Mutating a minibinder against Halolamina Pcc1

The target is the Pcc1 subunit of the tRNA threonylcarbamoyladenosine modification (KEOPS) complex from Halolamina.

Target sequence: MSEATESSHEATLTTTHEDSRAVAAALAPDNTDAMTTSVDGEQVRTTIVREDAGGLAASVDDYLVNLTVADAVCETARDTTQP

Starting minibinder: NSFRRVIRVSSEEELEKEVEELEKEMEGVDEGEWTSVIVEVGDITLTLRFKDKKEMLIQVFMLTKMILERFAAQ

Folding the sequences together gives this model.
């Protein structure tokens, strides 16, 4: 019963952002079923699990691209000058 | 019981060096044992867990290089 298998290929990426919730929200539409994103303080943590190494590498690559875009968009939207 | 190693890299040269050291350290790990490698590149932490030592080394190198290329400013 514990099929839990598997996950033969797992990578977790943790990044730090001033507005981690905004970054995670920007990523959510692009995340696939292989990806689980959570927020812990200022950290965004995404775990990617794929059945093979090539798929894992492709998913990580796609995630990094999406993360770069999300971070840039959130930085622009969050660029408020506090007195 | 399990092999765990943390490496920090800021360049491809450091990555090559750390992977060579990792390969040596993993020589003592039994086949089929889970391994865990945590790679820190600036603010980004990549955590990998695999049971295949050769695959771990390949993935550490490939994925970390991807991070360096995209986030370390070419």
């Amino acid at each position: 019963m514990s099929e839990a298998t598997e996950s033969s290929h797992e990578a977790t990426l943790t990044t730090t952002h001033e507005d981690s919730r905004a970054v995670a929200a920007a990523l959510a539409p692009d995340n696939t079923d292989a990806m689980t994103t959570s927020v812990d303080g200022e950290q965004v943590r995404t775990t990617i699990v794929r059945e093979d190494a090539g798929g894992l590498a492709a998913s990580v690559d796609d995630y990094l691209v999406n993360l770069t875009v999300a971070d840039a968009v959130c930085e622009t939207a969050r660029d408020t000058t506090q007195p | 019981n399990s092999f765990r190693r943390v490496i920090r890299v800021s360049s491809e040269e450091e990555l090559e060096k750390e992977v060579e050291e990792l390969e040596k350290e993993m020589e003592g790990v039994d086949e089929g044992e889970w391994t865990s490698v945590i790679v820190e590149v600036g603010d980004i932490t990549l955590t990998l867990r695999f049971k295949d030592k050769k695959e771990m080394l390949i993935q550490v190198f490939m994925l970390t290089k991807m991070i360096l290329e995209r986030f370390a400013a070419q």

Every structure here is predicted, and every verdict on binding is computed from those models rather than measured.

The L46A variant is predicted to bind the target worse than the starting design. L46, on the binder's third strand, rests against target L13, whereas alanine only grazes target T12 and L13. Binder R70 gains a contact with target V65, but this apparently cannot make up for the lost hydrophobic packing. Leucine stays.

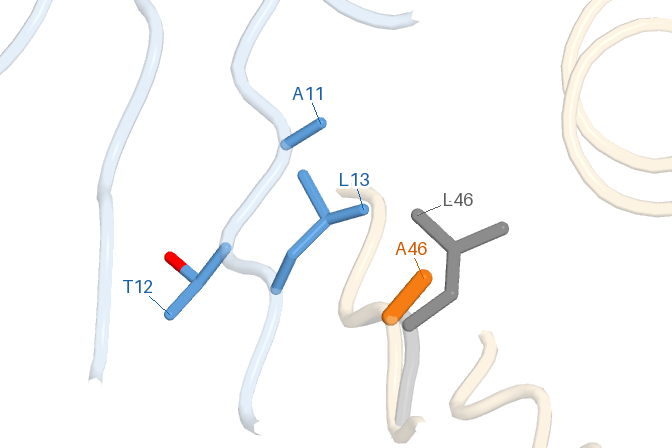
L46A beside target A11, T12 and L13, with the old side chain in gray, the new one in orange and target residues in blue. These views use one predicted model apiece and draw its polar contacts as dashes; the text counts only contacts that most of the models share.

Engineered into the starting design, the F71Y mutation preserves predicted binding. F71, on the binder's second helix, lies against target L64 and L67. Tyrosine keeps L67, trades L64 for target T68 and forms a hydrogen bond to target D71. The new polar contact may roughly offset the lost nonpolar one, and the mutation is not kept.

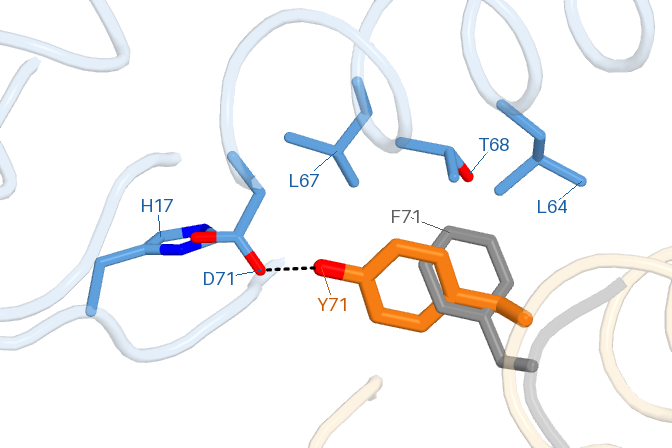
F71Y with target H17, L64, L67, T68 and D71.

Taken on its own, L48A appears to disfavor binding in the model. L48, on the third strand, covers target A11, while alanine merely brushes target E10. New contacts from binder I67 to target L13 and binder R70 to target V65 do not rescue it. Since target A11 is so small, the binder probably has to supply the bulk here. The starting design remains the best so far.

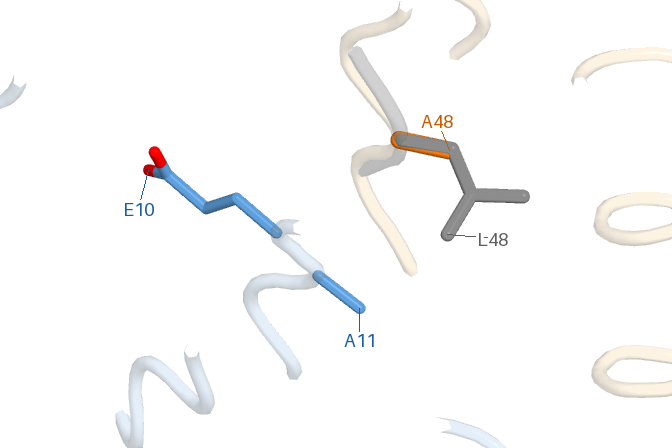
L48A with target E10 and A11.

Relative to the starting design, E55D is predicted to bind better. E55, on the second helix, touches target A53. Aspartate keeps that contact and adds a hydrogen bond to target H9. The charge is unchanged, so the likely benefit is geometric: a side chain shorter by one methylene places its carboxylate where the histidine can reach it. E55D is carried forward.

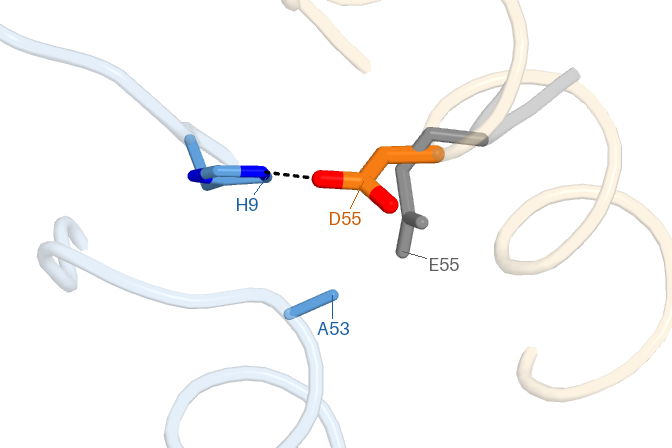
E55D with target H9 and A53.

The L46E/R49H/Q59L variant is expected to bind far worse than the best design so far. On the third strand, E46 loses leucine's close fit with target L13, and H49 keeps the backbone hydrogen bond to target E10 but exchanges arginine's salt bridge for simple packing. On the second helix, L59 gives up glutamine's hydrogen bond to the target A53 backbone and sits against A53 and A57. A charge beside hydrophobic L13 is a plausible cause, though the mutations are not separated. None is kept.

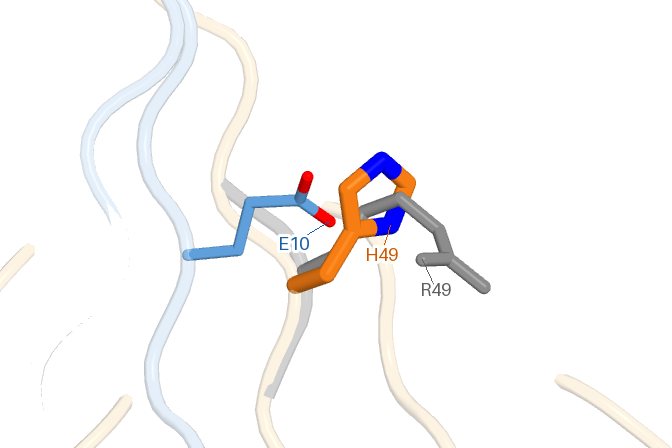
R49H with target E10.

Introduced into the best design so far, K65S leaves computed binding about the same. Neither lysine nor serine at this second-helix position makes lasting contact with the target, which fits the outcome. A contact appears between binder W34 and target E6 without evident benefit, and lysine stays.

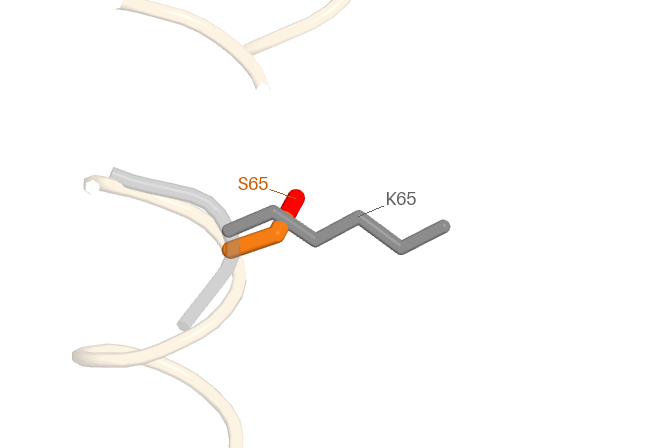
K65S, with no target residue near enough to draw.

By itself, M62T appears binding-neutral in the prediction. This second-helix position also has no persistent target contact before or after the change, so methionine presumably has little to lose at the interface. Binder W34 now meets target S8. The mutation is set aside.

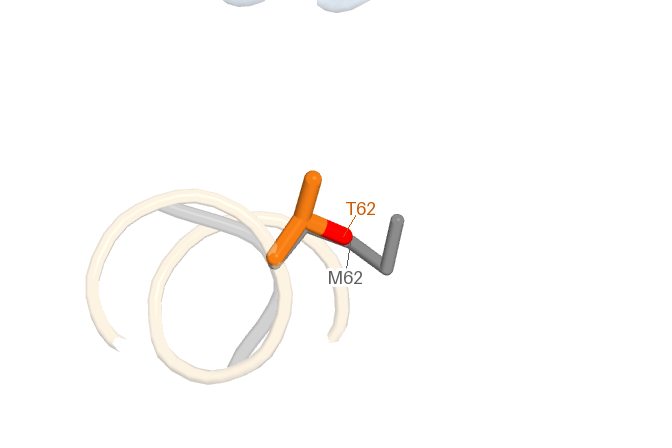
M62T, with no target residue within drawing range.

Compared with the best design so far, D43E/R49M/F50Y is predicted to bind worse. Binder loop residue 43 only skims target T14, T15 and T16 as either acid. M49 loses both the salt bridge and the backbone hydrogen bond to target E10. Its strand neighbor Y50 keeps phenylalanine's contact with target H9 but not L56, and binder F71 leaves target L67. Weaker pairing between binder and target strands may explain the decline, and the set is dropped.

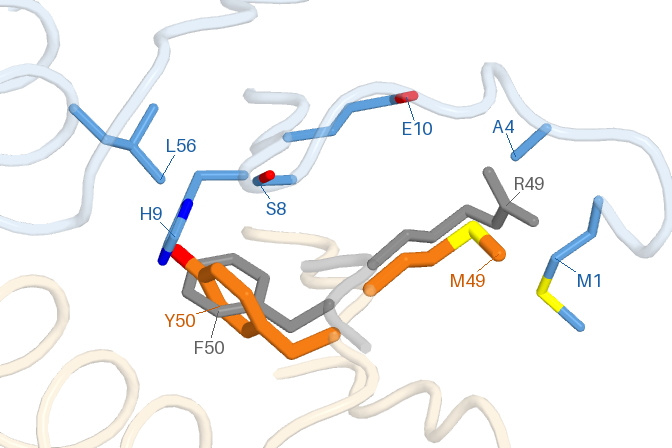
F50Y and R49M with nearby target residues, including S8, H9, E10 and L56.

The L46A/R49E/F50K variant binds far worse, according to the model. A46 still reaches target L13 this time, although that mutation was unfavorable alone. E49 puts an acid next to target E10 and loses the salt bridge and backbone hydrogen bond. K50 abandons target H9 and L56 for a hydrogen bond to the target S8 backbone, while binder R70 gains target V65. Charge repulsion and reduced hydrophobic bulk probably add up. The E55D design stands.

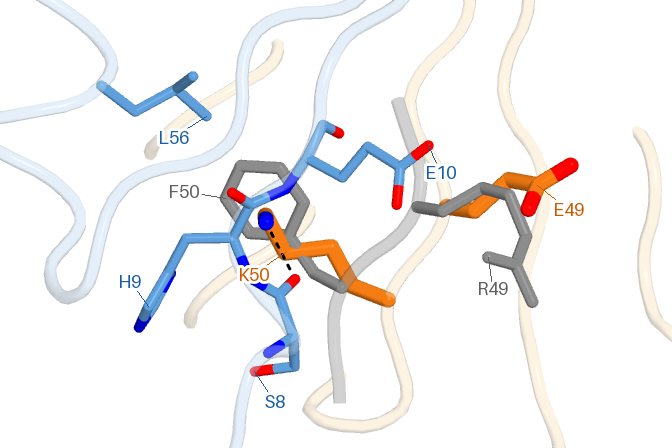
F50K and R49E with target S8, H9, E10 and L56.

Built into the best design so far, T45N maintains predicted binding. Threonine and asparagine at this third-strand position make the same backbone hydrogen bond with target T14. That bond uses main-chain atoms, which likely explains the tolerance. Binder W34 also touches target S8, and the mutation is not retained.

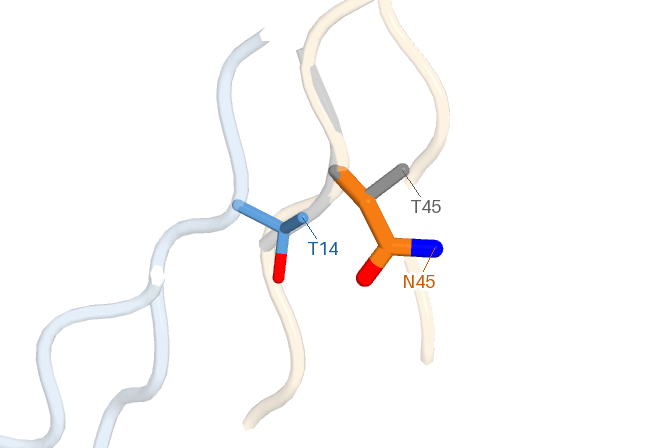
T45N with target T14.

Taken together, F50T/Q59M/F61Y appears to favor binding in the model. T50 stays against target H9 but no longer reaches target L56. M59 gives up glutamine's hydrogen bond to the target A53 backbone and instead lies across target H9, A53 and L56, while binder L63 also gains L56. Position 61, on the second helix, has no stable target contact either way. Binder I67 loses its packing with target L64, and binder F71 with target L67.

Flexible, nonpolar methionine may fill room vacated by the phenylalanine ring, letting the helix take over the covering of target L56, but no single mutation can be credited. All three are carried forward with E55D.

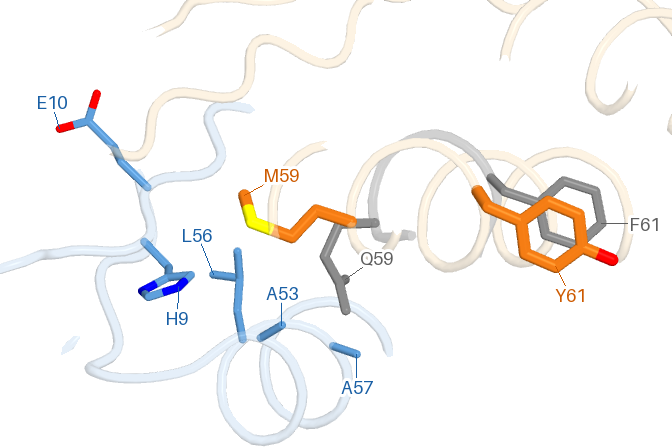
Q59M and F61Y with target H9, E10, A53, L56 and A57.

Relative to this new best design, S11T/S36N/I58F is expected to bind about the same. Binder positions 11, in a loop, and 36, on the second strand, make no lasting target contact, and F58 on the second helix loses only isoleucine's faint touch on target A53. Binder T50 gains a hydrogen bond to target H9 as binder L63 loses target L56, shifts that may cancel. The set is not kept.

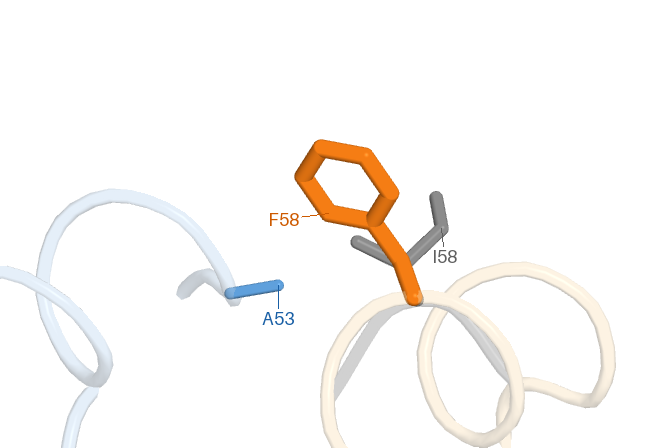
I58F with target A53.

The K51R variant is predicted to bind about as well as the best design so far. In the loop after the third strand, lysine grazes target S7 and S8, and arginine grazes only S8. Keeping the charge at such a peripheral site plausibly changes little. Lysine stays.

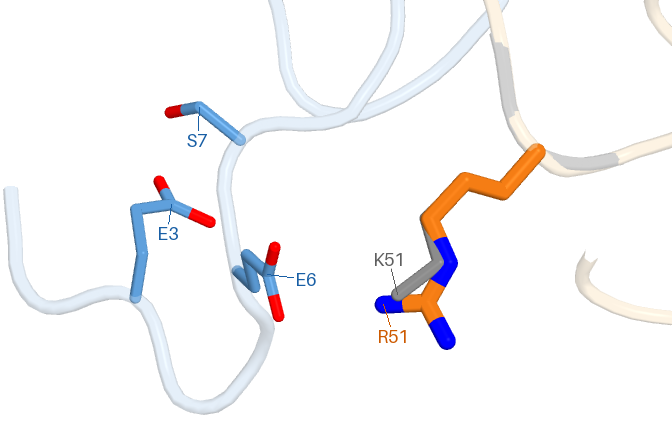
K51R with target E3, E6 and S7.

Engineered into the best design so far, L46Y/R49K/T50V loosens modelled binding. Y46 still meets target L13, K49 keeps the backbone hydrogen bond with target E10 and leans on that residue, and V50 still meets target H9. The losses fall on the binder's helix, where D55, M59 and L63 lose packing with target A53, H9 and L56 respectively, although M59 gains target A57 and binder I67 regains target L64. The altered strand, perhaps through its bulky tyrosine, may shift how the helix sits. The set is dropped.

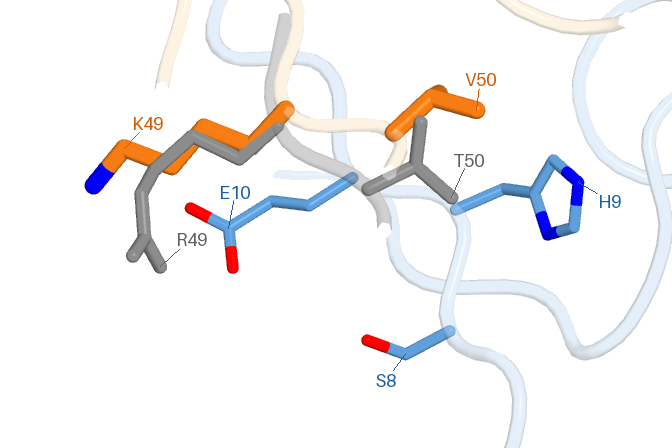
R49K and T50V with target S8, H9 and E10.

Taken on its own, L63I appears neutral for predicted binding. Both isomers reach from the second helix to target L56, A57 and V60, suggesting that this nonpolar patch accepts either branching pattern. Leucine is retained.

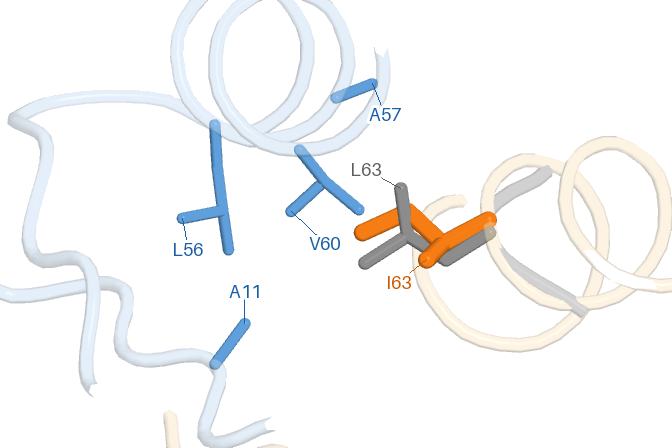
L63I with target A11, L56, A57 and V60.

Against the best design so far, A73P is computed to bind about equally. Neither residue holds a target contact from this loop at the binder's C terminus, where proline probably has little structure to disturb. Binder I67 picks up target L13 with no clear gain, and alanine stays.

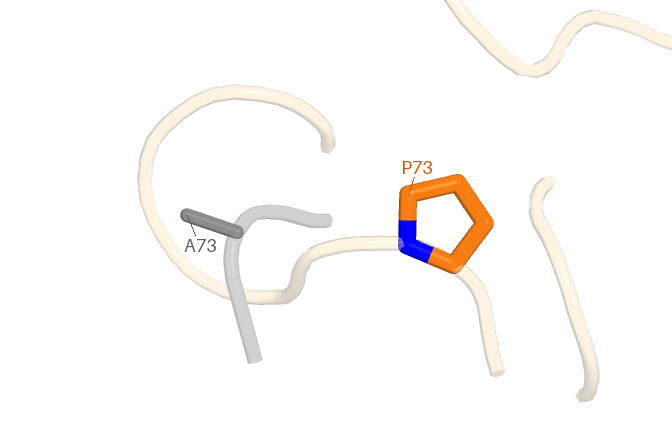
A73P, with the earlier binder overlaid on the new pose and no target residue near enough to draw.

The D52N/I58P/I67L variant is predicted to bind the target about equally. Loop residue N52 brushes target S8 as well as H9, P58 loses a slight contact with target A53, and L67 on the second helix settles against target L64, which isoleucine only skimmed. Binder W34 and R49 gain packing with target S8 and E10 respectively, and binder K51 forms a backbone hydrogen bond with S8. The contacts do not explain why these additions bring no benefit, though proline may carry a cost in a helix. None is kept.

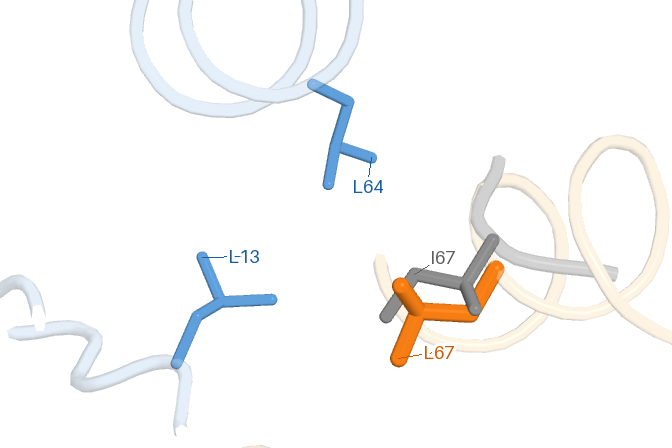
I67L with target L13 and L64.

Added to the best design so far, K51R/M59L/E69R preserves expected binding. R51 remains marginal beside target S8, and second-helix position 69 has no lasting target contact with either charge. L59 covers target H9, A53 and L56 as methionine does, although binder L63 loses L56. Leucine thus seems acceptable at 59, at least alongside binder T50. The set is not adopted.

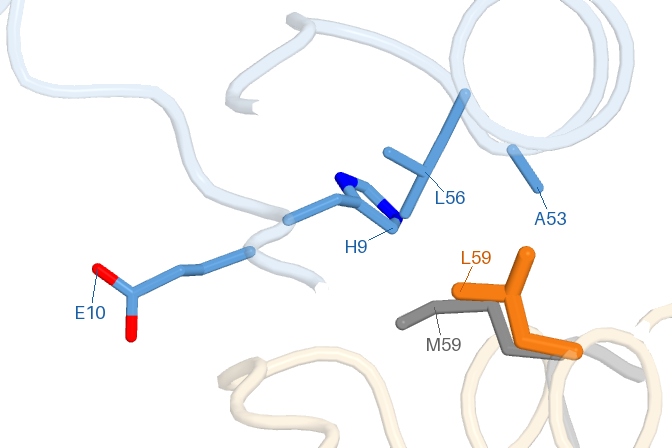
M59L with target H9, E10, A53 and L56.

The best design overall is F50T/E55D/Q59M/F61Y. It is predicted to bind far better than the starting design, and its interface is modelled with confidence.

Final sequence: NSFRRVIRVSSEEELEKEVEELEKEMEGVDEGEWTSVIVEVGDITLTLRTKDKKDMLIMVYMLTKMILERFAAQ

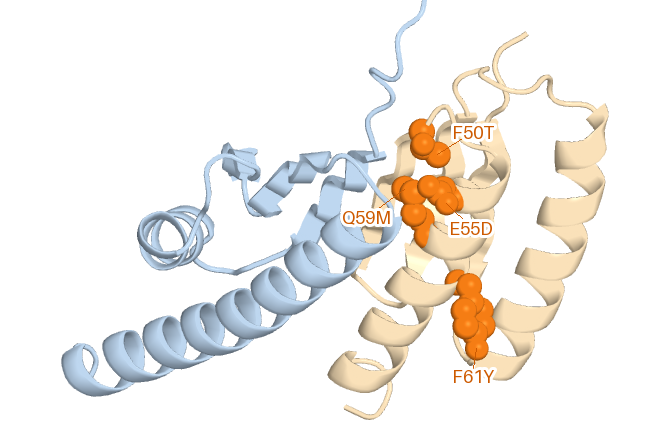
The whole final complex, with the target in pale blue, the binder in pale orange and side chains that differ from the start as orange spheres.

The predictions favor a binder that pairs a strand with the target's strand and lays a helix against the target's helix. Binder T45, T47 and R49 make backbone hydrogen bonds with target T14, T12 and E10, and asparagine also serves at 45. Alternating with them, binder I44, L46 and L48 cover target T15, L13 and A11. Leucine is preferred to alanine at both 46 and 48. Every variant with glutamate or tyrosine at 46, or without arginine at 49, has weaker predicted binding, although those mutations always come with others.

Around target H9, A53 and L56, the models favor a short hydrogen-bond acceptor, aspartate, at binder 55. They also favor threonine at 50 with nonpolar methionine or leucine at 59, a combination seen only alongside Y61. Further along the helix, binder 63 takes leucine or isoleucine against target L56, A57 and V60, and binder 71 takes phenylalanine or tyrosine. Binder M66 lies across the target helix and binder R70 forms a salt bridge with target D61, though neither is tested by mutation. Changes at positions with little target contact bring no clear predicted gain by themselves. The changes to avoid are trimming the strand's leucines and, less certainly, placing a charge against target L13 or disturbing the backbone pairing at target E10.